Q: The target is an integrase-like protein from Herbihabitans rhizosphaerae, with this sequence: MTDPVRTRLRTLHVGDRSFAWTAEIAHLPAPGRERCVRVRVWADKNGCRLDAGLLSTAGAGPWGSATDVSHPTPADIRLIVEHASRIGWPADRRGGVFTLTEENSAELRLEQFVVTDPR

The starting minibinder is: QFDALFSARFPRDFQQFWQNFLKSADRYRRNSPGLESSSSAEDDFALIFRWFLQDLRQFLEYWRQQ

Computed backbone of the complex, before any changes:
Amino acid sequence: MTDPVRTRLRTLHVGDRSFAWTAEIAHLPAPGRERCVRVRVWADKNGCRLDAGLLSTAGAGPWGSATDVSHPTPADIRLIVEHASRIGWPADRRGGVFTLTEENSAELRLEQFVVTDPR
Amino acid sequence: QFDALFSARFPRDFQQFWQNFLKSADRYRRNSPGLESSSSAEDDFALIFRWFLQDLRQFLEYWRQQ
């Protein structure tokens, strides 16, 4: 049985709107063992979910992803939401998923991340 | 020479992990004000601590496989 407290949604304010969001840390299989942060955002619980996969750009050094502890901030999520809104995320449509990709997010400037295609 | 290099590696790797965590936690705190409904330092600490434990587990697993 899943404990809801362990998977807490946080609330983000962008202008007059509120969004729920979560980030899940995922480690991809060998040999790279890449660390990906999977972001999900909702404007409405019944609305179209926004999905974004993030890879850190903070420098891997000789340790690679083993010491990567990067995590998106509320400011990062604000930028993601603003970008998705600009490119047509239908946040108020019932159901569905809008996915950020390398192609539709090439112009998105996050301090420590780039958007990657779904993995 | 291999033993000397190998025996010093864990403190160095952990120091790098710890420094990366401190930077990320600081960045999170600096980029949260005014954007979230969370009102307490205890709520932020619980999130950061859970996140730390998830990454620490992966760091230790990486190290165990060396």
């Amino acid at each position: 049985m899943t404990d809801p407290v362990r998977t807490r949604l946080r609330t983000l304010h962008v202008g007059d709107r509120s969004f729920a969001w979560t980030a899940e840390i995922a480690h991809l299989p060998a040999p790279g063992r890449e660390r990906c942060v999977r972001v999900r955002v909702w404007a409405d619980k019944n609305g179209c979910r926004l999905d974004a996969g993030l890879l850190s750009t903070a420098g891997a050094g000789p340790w690679g992803s083993a010491t990567d502890v990067s995590h998106p901030t509320p400011a990062d999520i604000r930028l993601i939401v603003e970008h998705a809104s600009r490119i047509g995320w239908p946040a108020d449509r019932r159901g569905g998923v809008f996915t950020l990709t390398e192609e539709n997010s090439a112009e998105l400037r996050l301090e420590q991340f780039v958007v990657t295609d779904p993995r | 020479q291999f033993d000397a290099l190998f025996s010093a590696r864990f403190p160095r790797d952990f120091q790098q992990f710890w420094q990366n965590f401190l930077k990320s936690a600081d960045r999170y705190r600096r980029n949260s004000p005014g954007l979230e409904s969370s009102s307490s330092a205890e709520d932020d600490f619980a999130l950061i601590f859970r996140w730390f434990l998830q990454d620490l587990r992966q760091f230790l697993e990486y190290w165990r496989q060396q």

How does it sit?

A: Two helices and their connecting loop meet the target. The first helix follows the target's Trp63 to Asp76 stretch, the loop lies by target Pro74 and His13, and the second helix reaches target Arg10, Ile25 and Arg35. All structures and binding outcomes here are computed estimates, not measurements.

Q: What does Phe17Leu + Glu36Val do?

A: Predicted binding is greatly improved, and this becomes the working design. In the first helix, Leu17 keeps phenylalanine's contacts with target Thr67 and Val69. In the loop, Val36 gives up glutamate's salt bridge to target Arg10 and hydrogen bond to Trp21, but stays against Pro74. A small nonpolar group may suit that proline ring, though either substitution could be responsible.

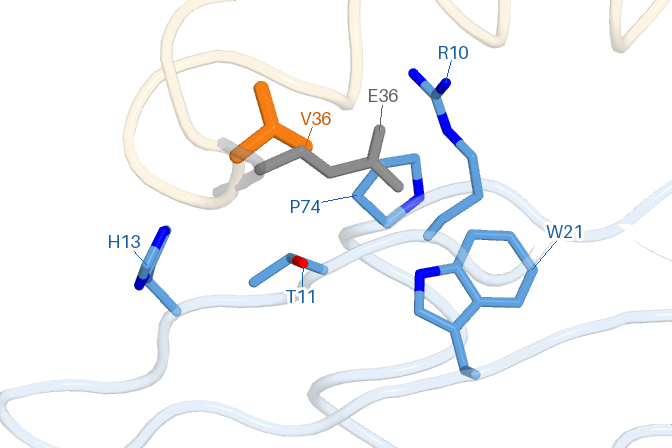
Glu36Val near target Arg10, Trp21 and Pro74, with the old side chain gray, the new one orange and target residues blue. Each close-up shows one of several predicted models, with close polar atoms joined by dashes; the discussion ignores those that don't recur across predictions.

Q: And Asn31Gly + Ile48Leu?

A: It comes out far behind in the prediction. Gly31, late in the first helix, keeps a backbone hydrogen bond to target Ala75 but loses asparagine's packing on Thr73 and Ala75. In the second helix, Leu48 lets go of target His71, as do binder Ser24 and Tyr28, so looser packing around that histidine may contribute.

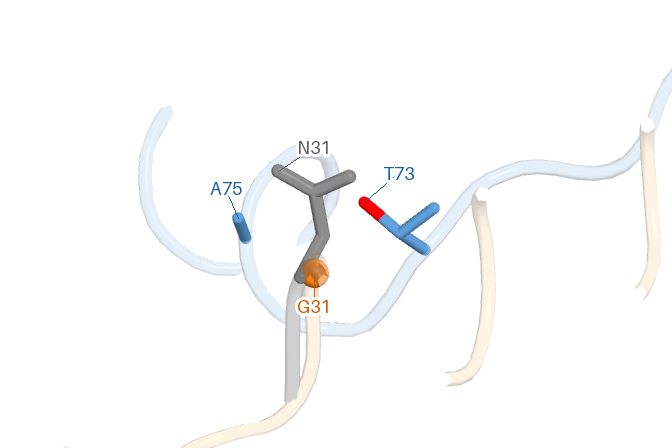
Asn31Gly beside target Thr73 and Ala75.

Q: What about Asp43Glu + Ile48Leu?

A: The pair is predicted to be deleterious. Asp43, in the second helix, only grazes target Arg10, and Glu43 finds no stable partner. Leu48 still touches target His71, but binder Ser24 loses its hydrogen bond there. Leucine's different branching may fit less well.

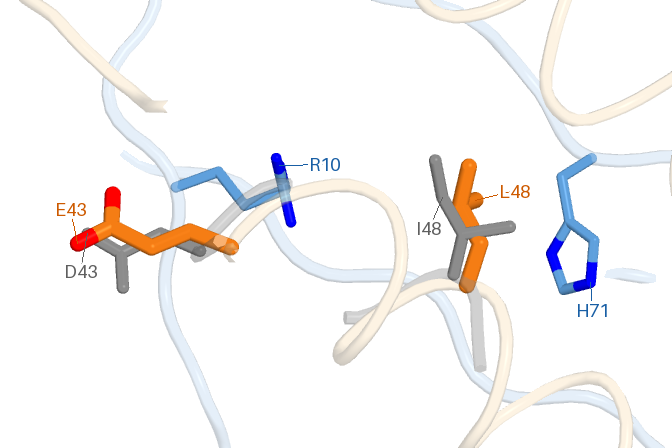
Ile48Leu and Asp43Glu with target Arg10 and His71.

Q: How does Asp43Glu + Leu47Glu fare?

A: It is predicted to be neutral and is not kept. Glu43 forms a salt bridge with target Arg8, while position 47 moves its packing from target Arg10 to Arg8. Binder Asp13 loses its hydrogen bond to target Trp63, and binder Ser24 leaves target His71. Gains and losses may cancel.

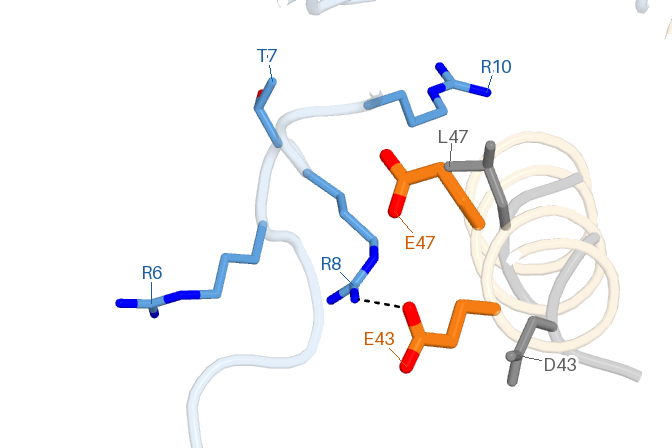
Leu47Glu and Asp43Glu near target Arg8 and Arg10.

Q: What happens with Asp13Pro + Asn20Ser?

A: Predicted binding is reduced. Pro13 still rests on target Trp63 but drops aspartate's hydrogen bond, and the shorter Ser20 loses asparagine's bond to the target Thr67 backbone. Proline could also strain the first helix.

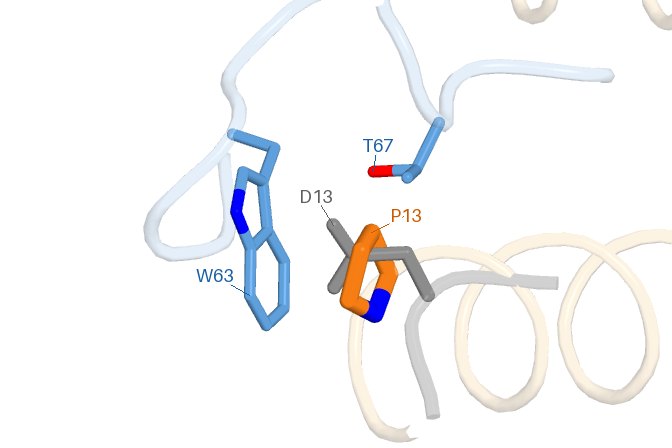
Asp13Pro near target Trp63 and Thr67.

Q: And Arg27Ser + Ser32Asn?

A: It is much less likely to bind, by the model, which finds no reliable placement. In the working design, the first helix's Arg27 forms salt bridges with target Asp76 and Glu111 and hydrogen-bonds to the His71 backbone. Serine has neither that charge nor that reach, a plausible cause, although Asn32 also replaces a small loop residue lying against target Pro74.

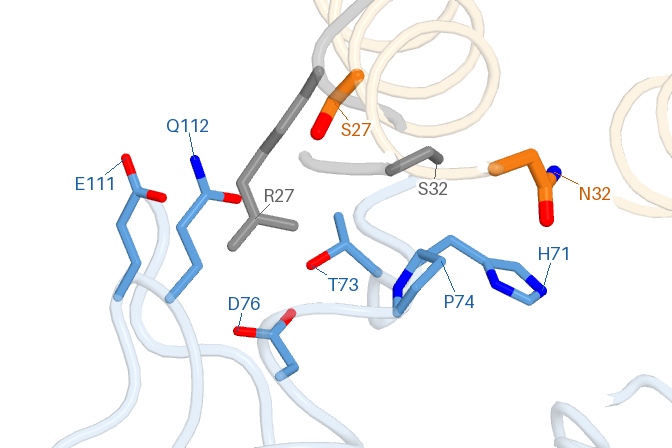
Arg27Ser and Ser32Asn with target His71, Pro74, Asp76 and Glu111.

Q: What does Tyr28Val + Leu35Asp do?

A: It is predicted to impair binding severely, leaving the pose uncertain. Binder Tyr28 normally covers target His71, Thr73 and Pro74, while the loop's Leu35 nestles among target Leu12, Pro74, Ala75 and Arg78. Valine probably covers too little, and aspartate brings charge to a largely nonpolar patch.

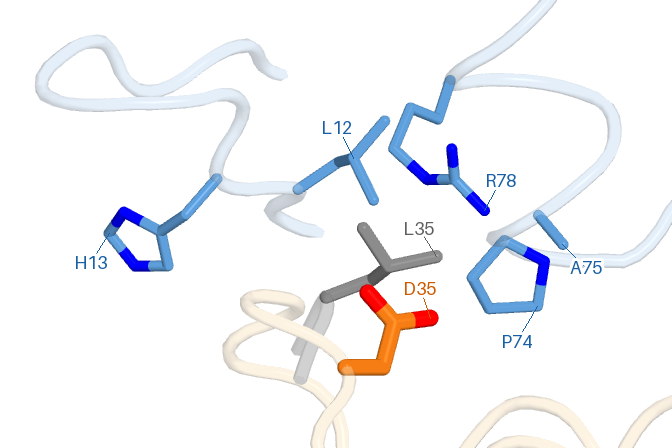
Leu35Asp near target Leu12, Pro74, Ala75 and Arg78.

Q: How about Leu17Ile + Tyr28Asn?

A: This falls far behind in the prediction, with no dependable pose. Isoleucine is a conservative change beside target Thr67 and Val69, whereas asparagine removes the aromatic ring from target His71, Thr73 and Pro74. Losing the ring seems the likelier cause, though it is not isolated.

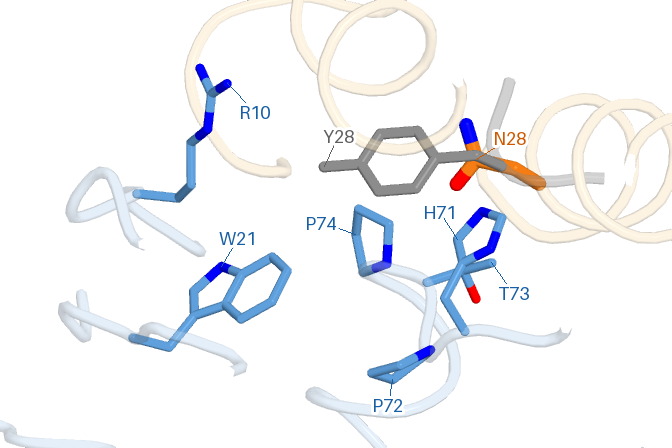
Tyr28Asn by target His71, Thr73 and Pro74.

Q: And Asn31Gly + Arg50Asp?

A: The model makes it less likely to bind. Gly31 again keeps only the backbone bond to target Ala75. Asp50, in the second helix, removes a positive charge near target Arg8, but hardly touches that residue and loses arginine's hydrogen bond to the target Arg6 backbone. The lost contacts may outweigh any relief from repulsion.

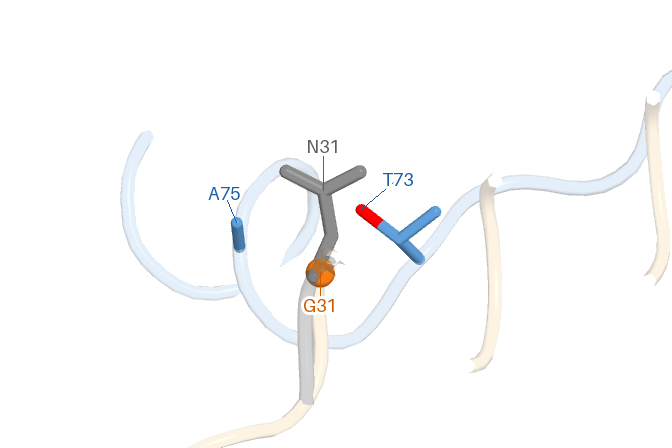
Asn31Gly next to target Thr73 and Ala75.

Q: What about Leu17Phe + Val36Glu + Trp63Tyr?

A: Predicted binding is reduced. Phe17 touches the same target residues as leucine, and Glu36 regains its bonds to target Arg10 and Trp21, but binder Ile48 loses target His71. Binder position 63 has no lasting target contact either way. The result supports keeping Leu17 and Val36 together, without separating them.

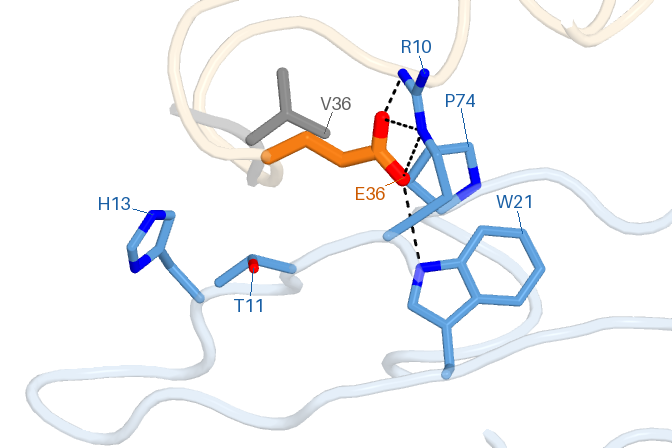
Val36Glu near target Arg10, Trp21 and Pro74.

Q: How does Asn31Gly + Leu47Glu + Ile48Leu fare?

A: It is predicted to be strongly deleterious. Glu47 makes a salt bridge with target Arg10, and Leu48 stays on target His71. However, Gly31 sheds asparagine's packing, and hydrogen bonds to target Trp63, His71 and His13 disappear. Each design with Leu48 has fallen behind, which casts suspicion on it, though it never appears alone.

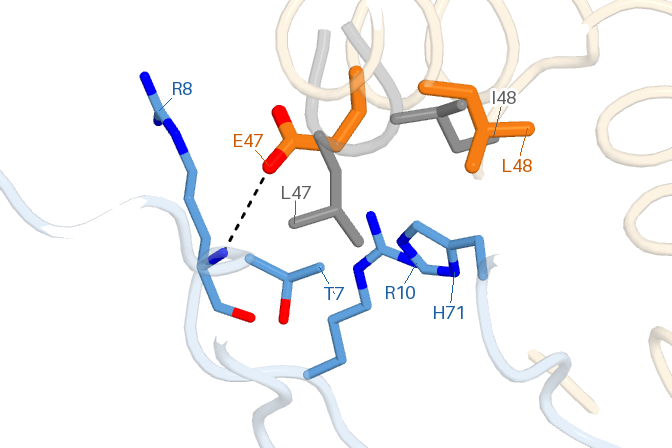
Leu47Glu and Ile48Leu with target Arg8, Arg10 and His71.

Q: What does Ser24Thr + Asn31Gly + Asp55Ile do?

A: It comes out ahead in the prediction and becomes the working design. In the first helix, Thr24 trades serine's contacts with target His71 for a hydrogen bond to the Val69 backbone and packing on Val69 and Ser70. In the second, Ile55 gives up aspartate's bonds to target His27 and Arg35 and lies against Ile25, Arg35 and Val69, a surface that plausibly favors a hydrocarbon side chain. Gly31 keeps its backbone bond and is tolerated in this company.

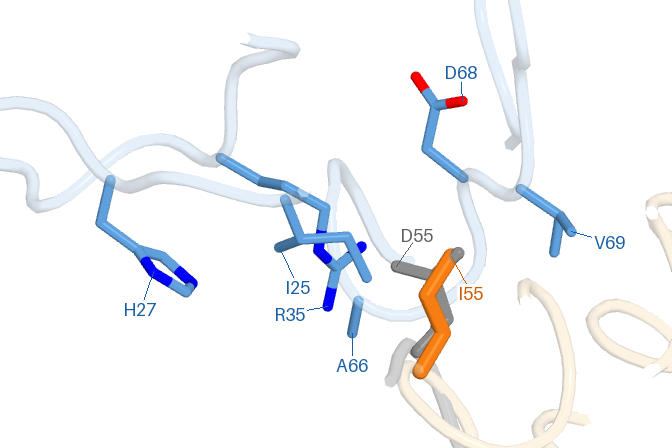
Asp55Ile among target Ile25, His27, Arg35 and Val69.

Q: What about Asp43Glu + Leu47Glu on this background?

A: Here the pair is predicted to be beneficial, and it joins the working design. Glu47 keeps leucine's packing on target Arg10 and adds a salt bridge, while binder Tyr28 gains a hydrogen bond to the same arginine. Glu43 has no steady contact. When the pair was neutral, both glutamates engaged target Arg8, so the surrounding design may decide where the charge goes and whether it helps.

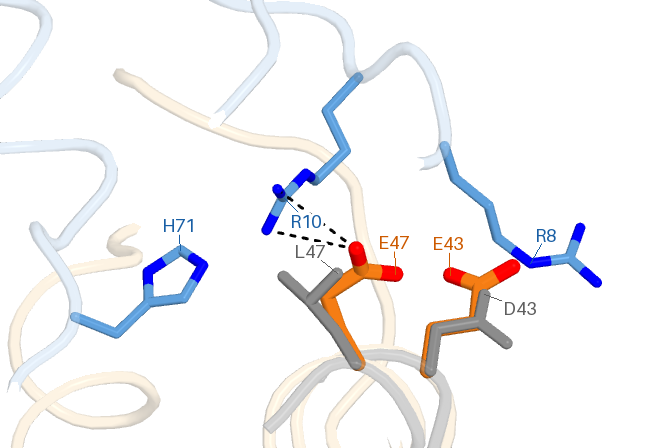
Leu47Glu and Asp43Glu with target Arg8, Arg10 and His71.

Q: And Ser37Lys + Phe52Leu?

A: Predicted binding is sharply reduced, and no convincing pose emerges. The loop's Ser37 sits against target Pro74, where a long, charged lysine may not fit. Binder Phe52 only brushes target Val69, so replacing it might instead disturb the binder's own packing.

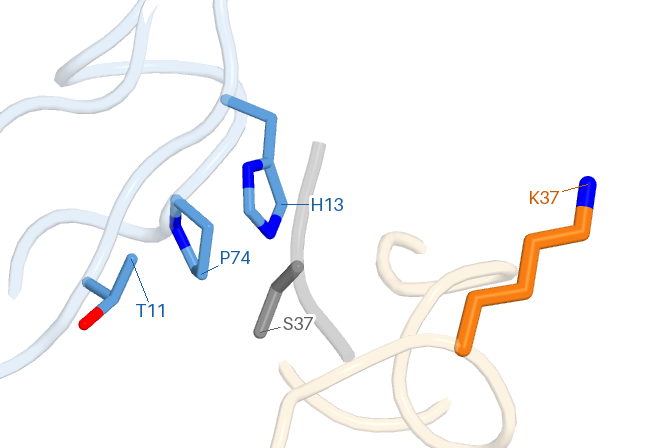
Ser37Lys laid onto the working design's pose, near target Thr11, His13 and Pro74.

Q: What happens with Tyr28Trp + Leu35Lys + Glu47Asp?

A: It is predicted to impair binding greatly. Trp28 keeps tyrosine's packing and spreads onto target Arg10 and Trp21, but loses the hydrogen bond to Arg10. Asp47 forms salt bridges with target Arg8 and Arg10, and Lys35, like the leucine it replaces, scarcely meets target His13. These contacts do not explain so large a drop.

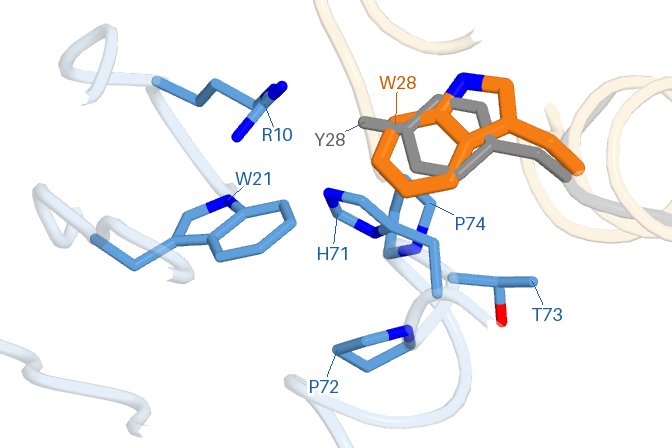
Tyr28Trp with target Arg10, Trp21, His71 and Pro74.

Q: How about Gln54Arg + Gln58Gly?

A: It lands far behind in the prediction. Arg54 abandons glutamine's packing on target Ile25 and only skims Arg6, while Gly58 loses faint contacts with target Ile25, His27 and Arg35. Extra positive charge near target arginines may be unwelcome, and glycine may weaken the second helix.

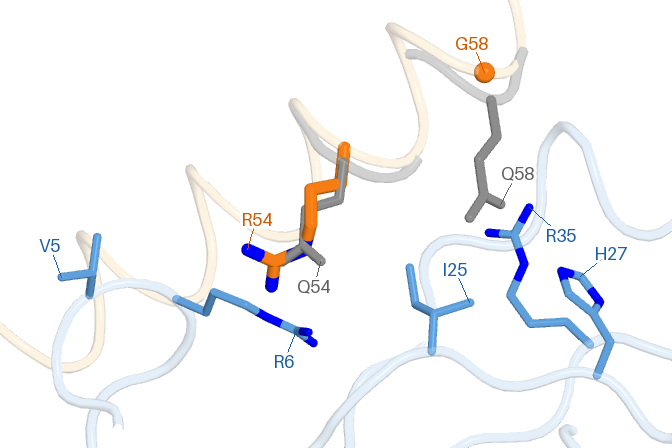
Gln54Arg and Gln58Gly near target Arg6, Ile25, His27 and Arg35.

Q: And Ser37Tyr + Gln58Val + Tyr62Phe?

A: The model finds it much less likely to bind and cannot place it with confidence. Tyr37 puts a bulky ring where serine meets target Pro74. Val58 replaces a marginal contact with a poorer helix former, and Phe62 removes the hydroxyl from a ring lying on target Trp63. Crowding at position 37 would fit the lysine result too, but remains an inference.

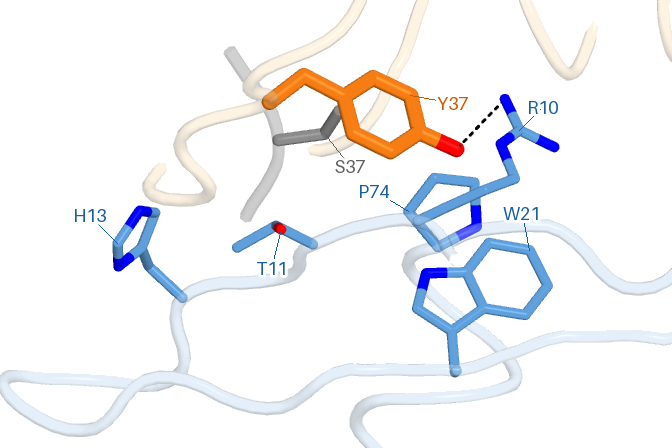
Ser37Tyr near target Thr11, His13 and Pro74.

Q: Which design is best overall?

A: The one carrying Phe17Leu + Ser24Thr + Asn31Gly + Glu36Val + Asp43Glu + Leu47Glu + Asp55Ile. It has a confidently modelled interface and comes out far ahead of the start in the prediction.

Its sequence is: QFDALFSARFPRDFQQLWQNFLKTADRYRRGSPGLVSSSSAEEDFAEIFRWFLQILRQFLEYWRQQ

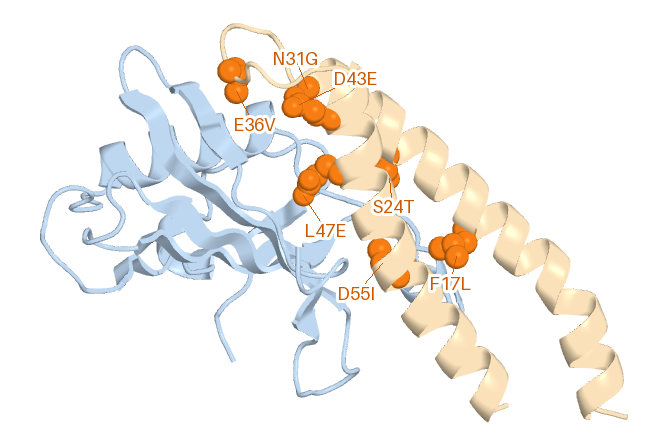
The whole final complex, with the target pale blue, the binder pale orange and side chains that differ from the start as orange spheres.

Q: What does this target want from a binder?

A: The predictions favor close cover of the target's Thr67 to Asp76 stretch. Binder Leu17 packs on it, Asn20 and Thr24 hydrogen-bond to its backbone, Tyr28 lies across His71 to Pro74, and Arg27 pairs with target Asp76 and Glu111. The binder's loop does best with compact Ser32, Val36 and Ser37 around target Pro74.

On the second helix, they favor nonpolar side chains, with Ile48 on target His71 and Trp51 and Ile55 over target Ile25 and Val69, plus a glutamate at 47 where it can reach target Arg10.

Since substitutions always came in groups, the cautions are tentative. The predictions argue against shortening binder Arg27, replacing Tyr28, enlarging Ser37, putting leucine at 48, or placing proline at 13 or glycine at 58. An added salt bridge does not by itself ensure better predicted binding.